The target is a DUF6296 family protein from Kitasatospora, possibly a single domain of it.

Target sequence: MRDATRYAIAVRGPNGTTRTVIVHRTDRLGPAHEPVYEDTTGGFRFQINGSTAEVLVLPTGYGTAHPCLEAVPMP

Starting binder, a 92-residue minibinder: GEEEYSEEEYRAIRELLRLFDYIAGNLSDSSKVRERVSSFRRRFSSAKLSRSTRRLIEFLMRQLVLALEDDNREEVEEVVEDAKDALREILA

The site lay mostly on target strands, around Arg6 to Ala10, Gly16 to Ile22 and Glu70 to Pro73, and ran on to the loop residues Met74 and Pro75. The binder faced it mainly with helices 3 and 4. All structures and all gains, losses and ties described here were computed, not measured. Changes always refer to binder residues, and each mutant was built on the running best and compared with it, beginning with the starting binder.

Glu75Ala + Glu78Gln + Asp82Ser + Ala86Lys was predicted to impair binding severely. These helix 4 positions had met target Thr17, Arg19, Thr20 and Ile22, with Asp82 forming a salt bridge to Arg19 and a hydrogen bond to the Thr20 backbone. The mutant could not be placed reliably. Stripping acids and adding a lysine near an arginine may have been costly.

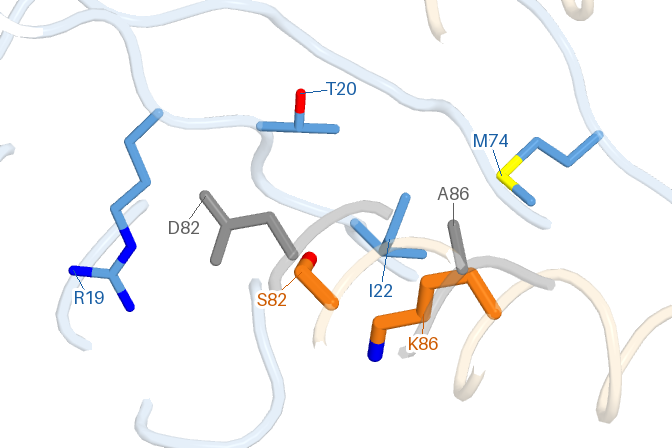
Ala86Lys and Asp82Ser beside target Arg19, Thr20, Ile22 and Met74, with old side chains gray, new ones orange and target residues blue. Throughout, dashed lines are the polar contacts of just the one model drawn; only those that persist from model to model count as bonds in the text.

Arg62Met + Asp82Met was far less likely to bind, by the model, and had no dependable docked structure. Methionine could replace neither the salt bridge from Arg62, on helix 3, to target Glu70 nor the one from Asp82 to target Arg19.

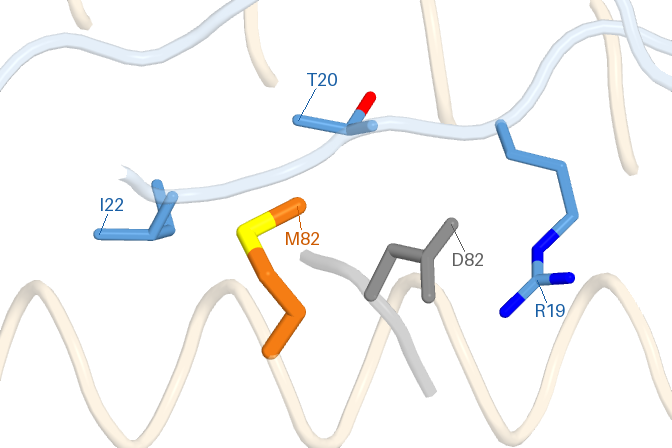
Asp82Met with target Arg19, Thr20 and Ile22.

Tyr5Ser + Leu56Lys underperformed badly in silico, its position on the target left uncertain. Tyr5, in a loop, had touched target Pro75 and hydrogen-bonded to its backbone. Leu56, on helix 3, had rested on target Val72 and Met74, a nonpolar patch that probably suited a charged lysine poorly.

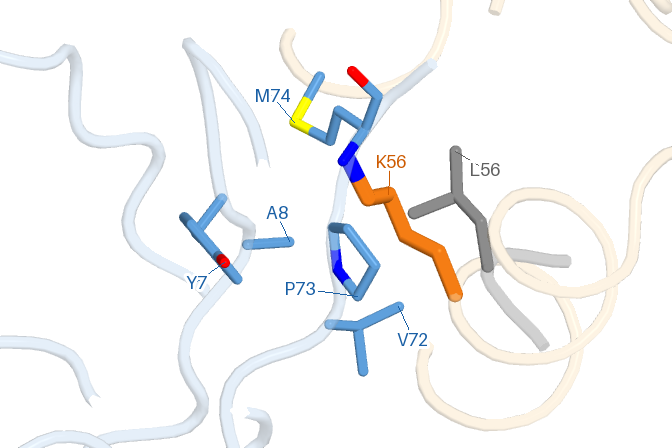
Leu56Lys, laid onto the earlier design's pose, with target Tyr7, Ala8 and Val72 to Met74.

Leu60Val + Arg62Phe was expected to be a much weaker binder and also lacked a reliable placement. Leu60 had only grazed target Thr20, so the likelier cause was losing the positive charge opposite target Glu70.

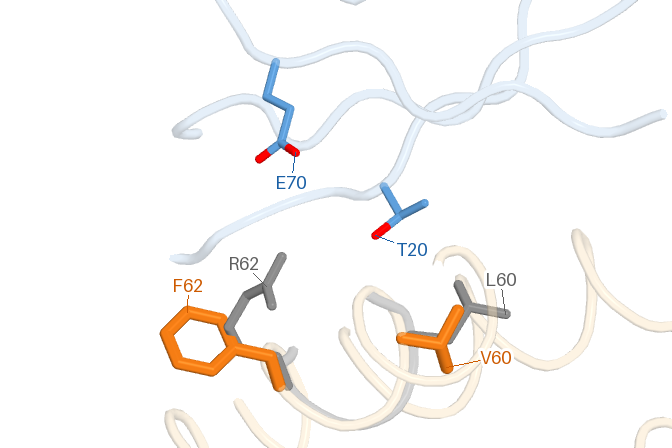
Arg62Phe and Leu60Val with target Thr20 and Glu70.

Leu56Phe + Glu78Val was predicted to improve binding and became the running best. Phe56 kept target Val72 and Met74 and reached Pro75, which binder Ile90 now touched too. Val78 lay against target Arg19, as the glutamate had. The larger ring plausibly covered the nonpolar patch better, though neither change was tested alone.

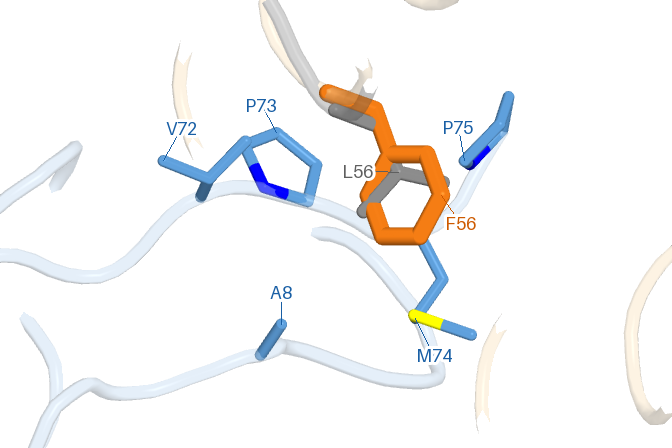
Leu56Phe with target Ala8 and Val72 to Pro75.

Phe56Leu + Asp82Glu fell far behind in silico, with no trustworthy pose. Leu56 had docked well enough in the starting binder, which casts suspicion on Glu82. It kept the charge, but its extra length may have spoiled the fit to target Arg19 and the Thr20 backbone.

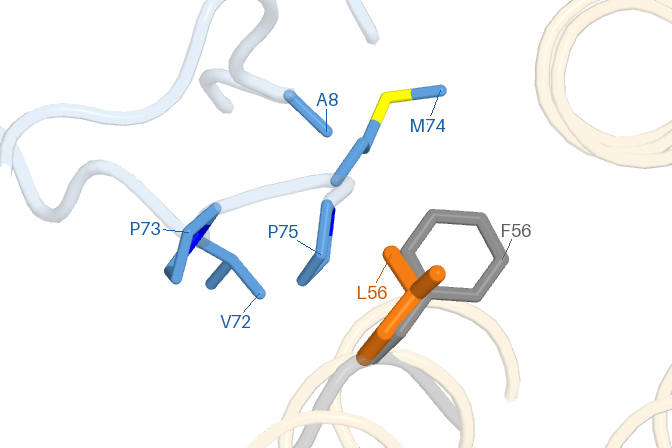
Phe56Leu with target Ala8 and Val72 to Pro75.

With Arg55Val + Asp82Tyr, the model made binding much less likely. Arg55 had made only glancing contacts, and valine made fewer. Tyr82 lay on target Thr20 and Ile22 without the aspartate's salt bridge or hydrogen bond. The binder shifted, and although its Glu75 now paired with target Arg19, its Tyr5, Glu89 and Ile90 lost contacts.

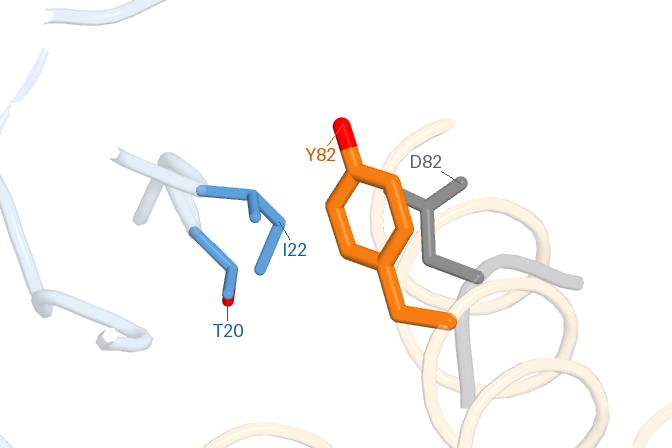
Asp82Tyr with target Thr20 and Ile22, the old binder laid onto the new pose.

Phe56Tyr + Ala86Val + Glu89Thr + Ile90Leu was predicted to impair binding greatly, and no clear complex emerged. It brought a hydroxyl to the nonpolar patch, added bulk against target Ile22 and removed Glu89's salt bridge to target Arg6. Their effects could not be separated.

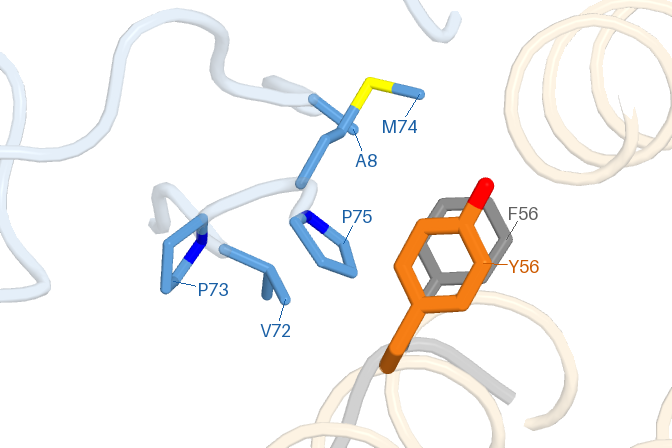
Phe56Tyr with target Ala8 and Val72 to Pro75.

Phe59Leu + Ile90Met was expected to be a weaker binder. On helix 3, Phe59 had spanned target Ala8, Ile9, Ala10 and Val72, whereas leucine reached only Ala8 and Val72. Met90 kept target Pro75 but lost Met74. Small gains elsewhere apparently did not make up for the reduced coverage.

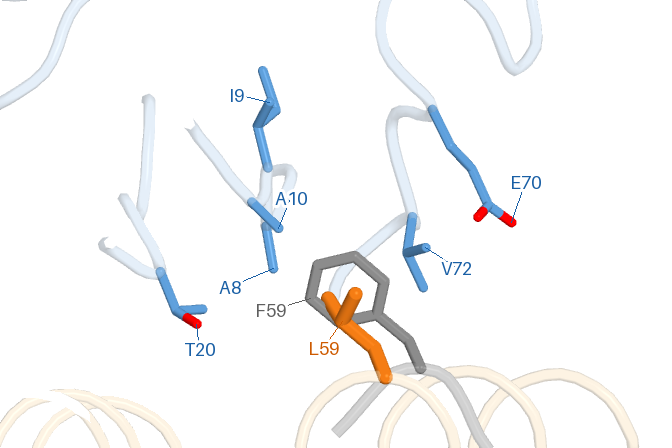
Phe59Leu with target Ala8 to Ala10, Thr20, Glu70 and Val72.

Glu75Ser + Ile90Ser outperformed the running best in silico and replaced it. Ser75 only brushed target Thr17, Ser90 gave up the isoleucine's close contact with target Met74 and Pro75, and binder Tyr5 lost its hydrogen bond. The contacts did not explain the gain.

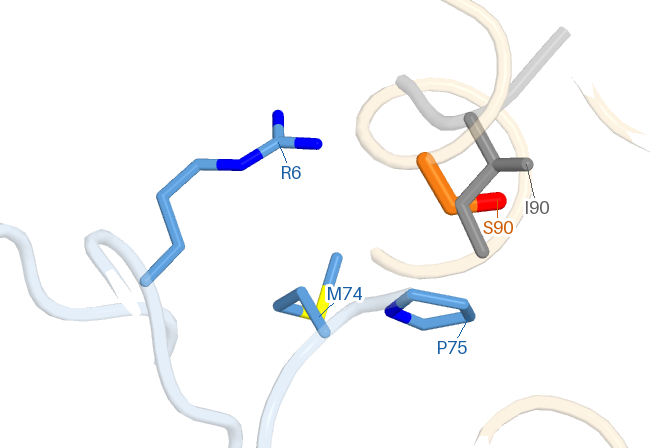
Ile90Ser with target Arg6, Met74 and Pro75.

Gln63His + Val79Ile + Asp82Thr + Ser90Arg was much less likely to bind, by the model. His63 gained contact with target Ala10, while Ile79 and Arg90 stayed marginal. Thr82 touched target Ile22 but lost the bonds to Arg19 and Thr20, probably the main cost. Binder Glu89 also lost its backbone hydrogen bond to target Arg6.

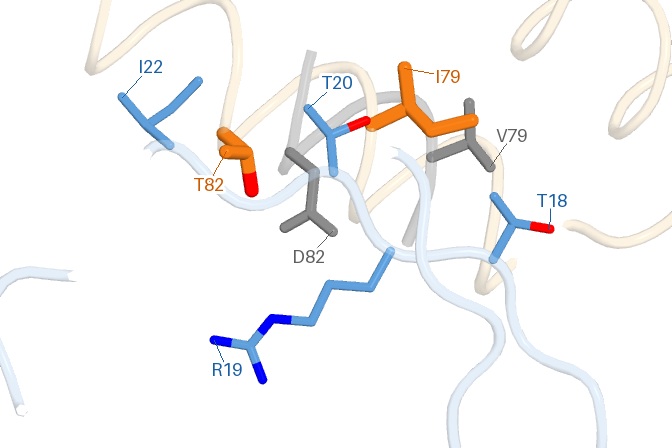
Asp82Thr and Val79Ile with target Thr18 to Thr20 and Ile22.

Tyr5Leu + Ser52Val + Ser75Lys + Glu89Asp was expected to be a stronger binder and became the running best. Val52, on helix 3, settled against target Pro73 and Pro75, which the serine had hardly reached, while Leu5 drew back from Pro75. Lys75 met target Gly16, and Asp89 kept the Arg6 salt bridge without the backbone hydrogen bond. Nonpolar contact with the prolines was a plausible, unisolated source of the gain.

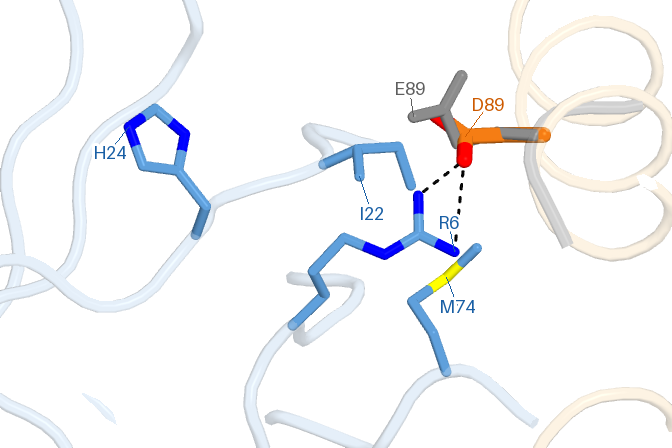
Glu89Asp with target Arg6, Ile22, His24 and Met74.

Val52Ile + Phe56Met + Asp82Gly + Ala86Thr underperformed by a wide margin in silico. Ile52 added target Met74, Met56 lost it, and Thr86 moved from Ile22 to Met74. Gly82 lost the bonds to target Arg19 and Thr20, and glycine may also have loosened the helix.

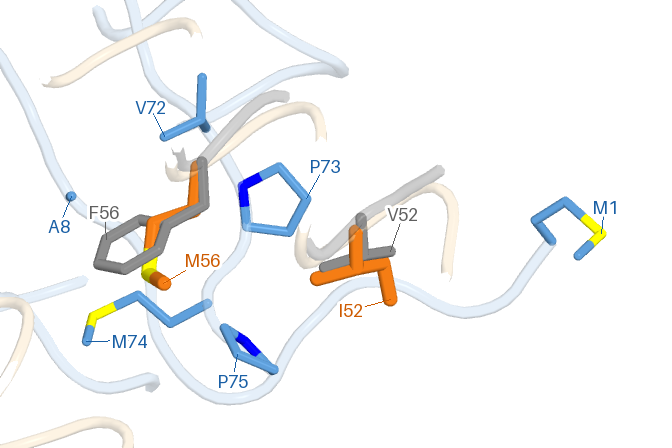
Val52Ile and Phe56Met with target Met1, Ala8 and Val72 to Pro75.

Glu2Asp + Asp89Val left predicted binding about the same and was not kept. Binder position 2 had no steady contact with either side chain. Val89 traded the salt bridge for nonpolar contact with target Arg6 and Ile22 and kept Met74, suggesting that this charge pair was replaceable.

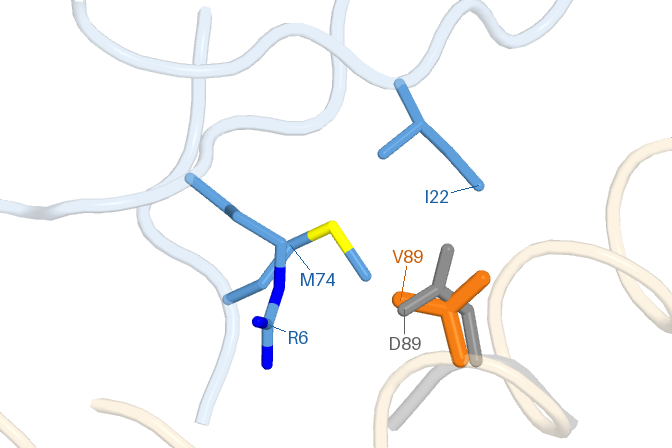
Asp89Val with target Arg6, Ile22 and Met74.

For Glu74Thr + Asp82Pro, the prediction was sharply impaired binding. Thr74 lost only a faint contact with target Asn15. Pro82 still touched target Thr20 but made neither of the aspartate's bonds, and proline tends to distort a helix.

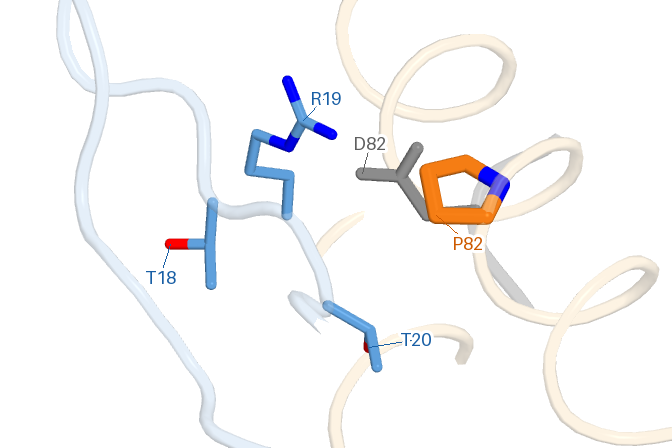
Asp82Pro with target Thr18, Arg19 and Thr20.

Lys75Arg + Asp89Glu performed on a par with the running best in silico and was not adopted. Arg75 hydrogen-bonded to the backbone of target Asn15 and Gly16, and Glu89 regained the backbone hydrogen bond to target Arg6. Such bonds at the edges of the site may have been worth little more than the bonds to water they replaced.

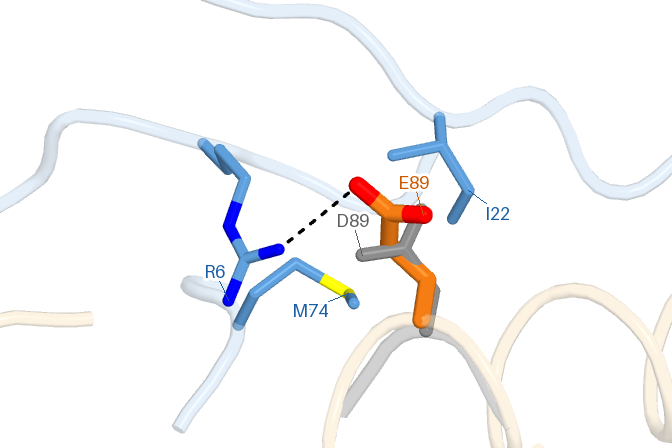
Asp89Glu with target Arg6, Ile22 and Met74.

Val52Trp + Phe59Arg was expected to be a far weaker binder. Trp52 left target Pro75 and reached toward Met1, Arg2 and Ala4. Arg59 gained a salt bridge and a backbone hydrogen bond with target Glu70 but lost Ala8, Ile9 and Thr20. The new polar bonds seemed a poor trade for the ring's broad coverage.

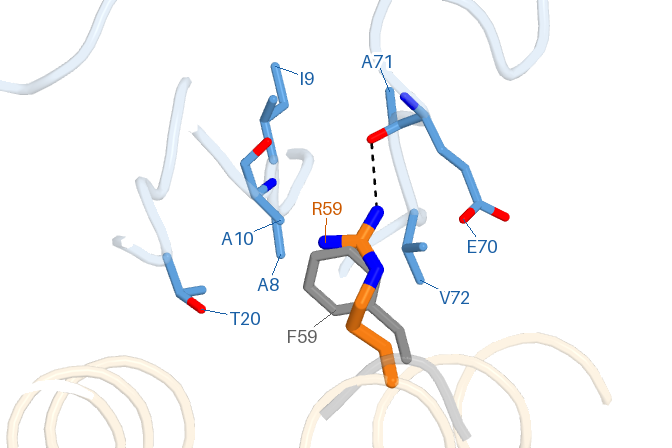
Phe59Arg with target Ala8 to Ala10, Thr20 and Glu70 to Val72.

Phe56His + Arg62Asn + Lys75His + Asp89Phe made binding far less likely, by the model. His56 kept target Met74 and Pro75 but was more polar, His75 moved to Thr17, and Phe89 added Ile22 while losing the Arg6 salt bridge. Asn62 lost target Glu70, and a new bridge to it from binder Arg55 apparently did not rescue the design.

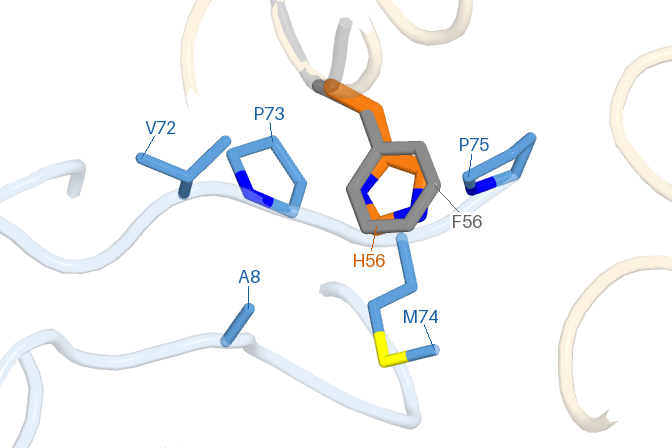
Phe56His with target Ala8 and Val72 to Pro75.

The best design overall carried Tyr5Leu + Ser52Val + Leu56Phe + Glu75Lys + Glu78Val + Glu89Asp + Ile90Ser. It was predicted to bind far better than the starting binder, with a confidently modelled interface.

Final sequence: GEEELSEEEYRAIRELLRLFDYIAGNLSDSSKVRERVSSFRRRFSSAKLSRVTRRFIEFLMRQLVLALEDDNREKVEVVVEDAKDALRDSLA

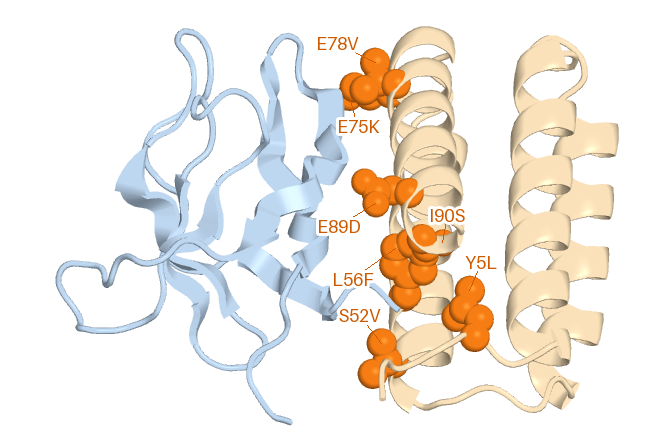
The whole final complex, with the target pale blue, the binder pale orange and side chains that differ from the start as orange spheres.

For this target, the predictions favored nonpolar coverage held between charged anchors. On binder helix 3, that meant Phe59 across target Ala8 to Ala10 and Val72, Phe56 on Met74 and Pro75, and a compact nonpolar residue such as Val52 against Pro73 and Pro75. The anchors were binder Asp82, bonded to target Arg19 and the Thr20 backbone, and binder Arg62, paired with target Glu70. Every mutant that replaced either fared far worse, even with glutamate at 82, although each also carried other changes.

The edges were more forgiving. Binder position 75 accepted serine, lysine or arginine, 89 accepted either acid or valine, and valine at 78 and serine at 90 sufficed. The predictions argued against altering the anchors, against smaller or more polar replacements for the phenylalanines and, less certainly, against enlarging Ala86 beside target Ile22. Extra contacts alone were no guarantee of better predicted binding.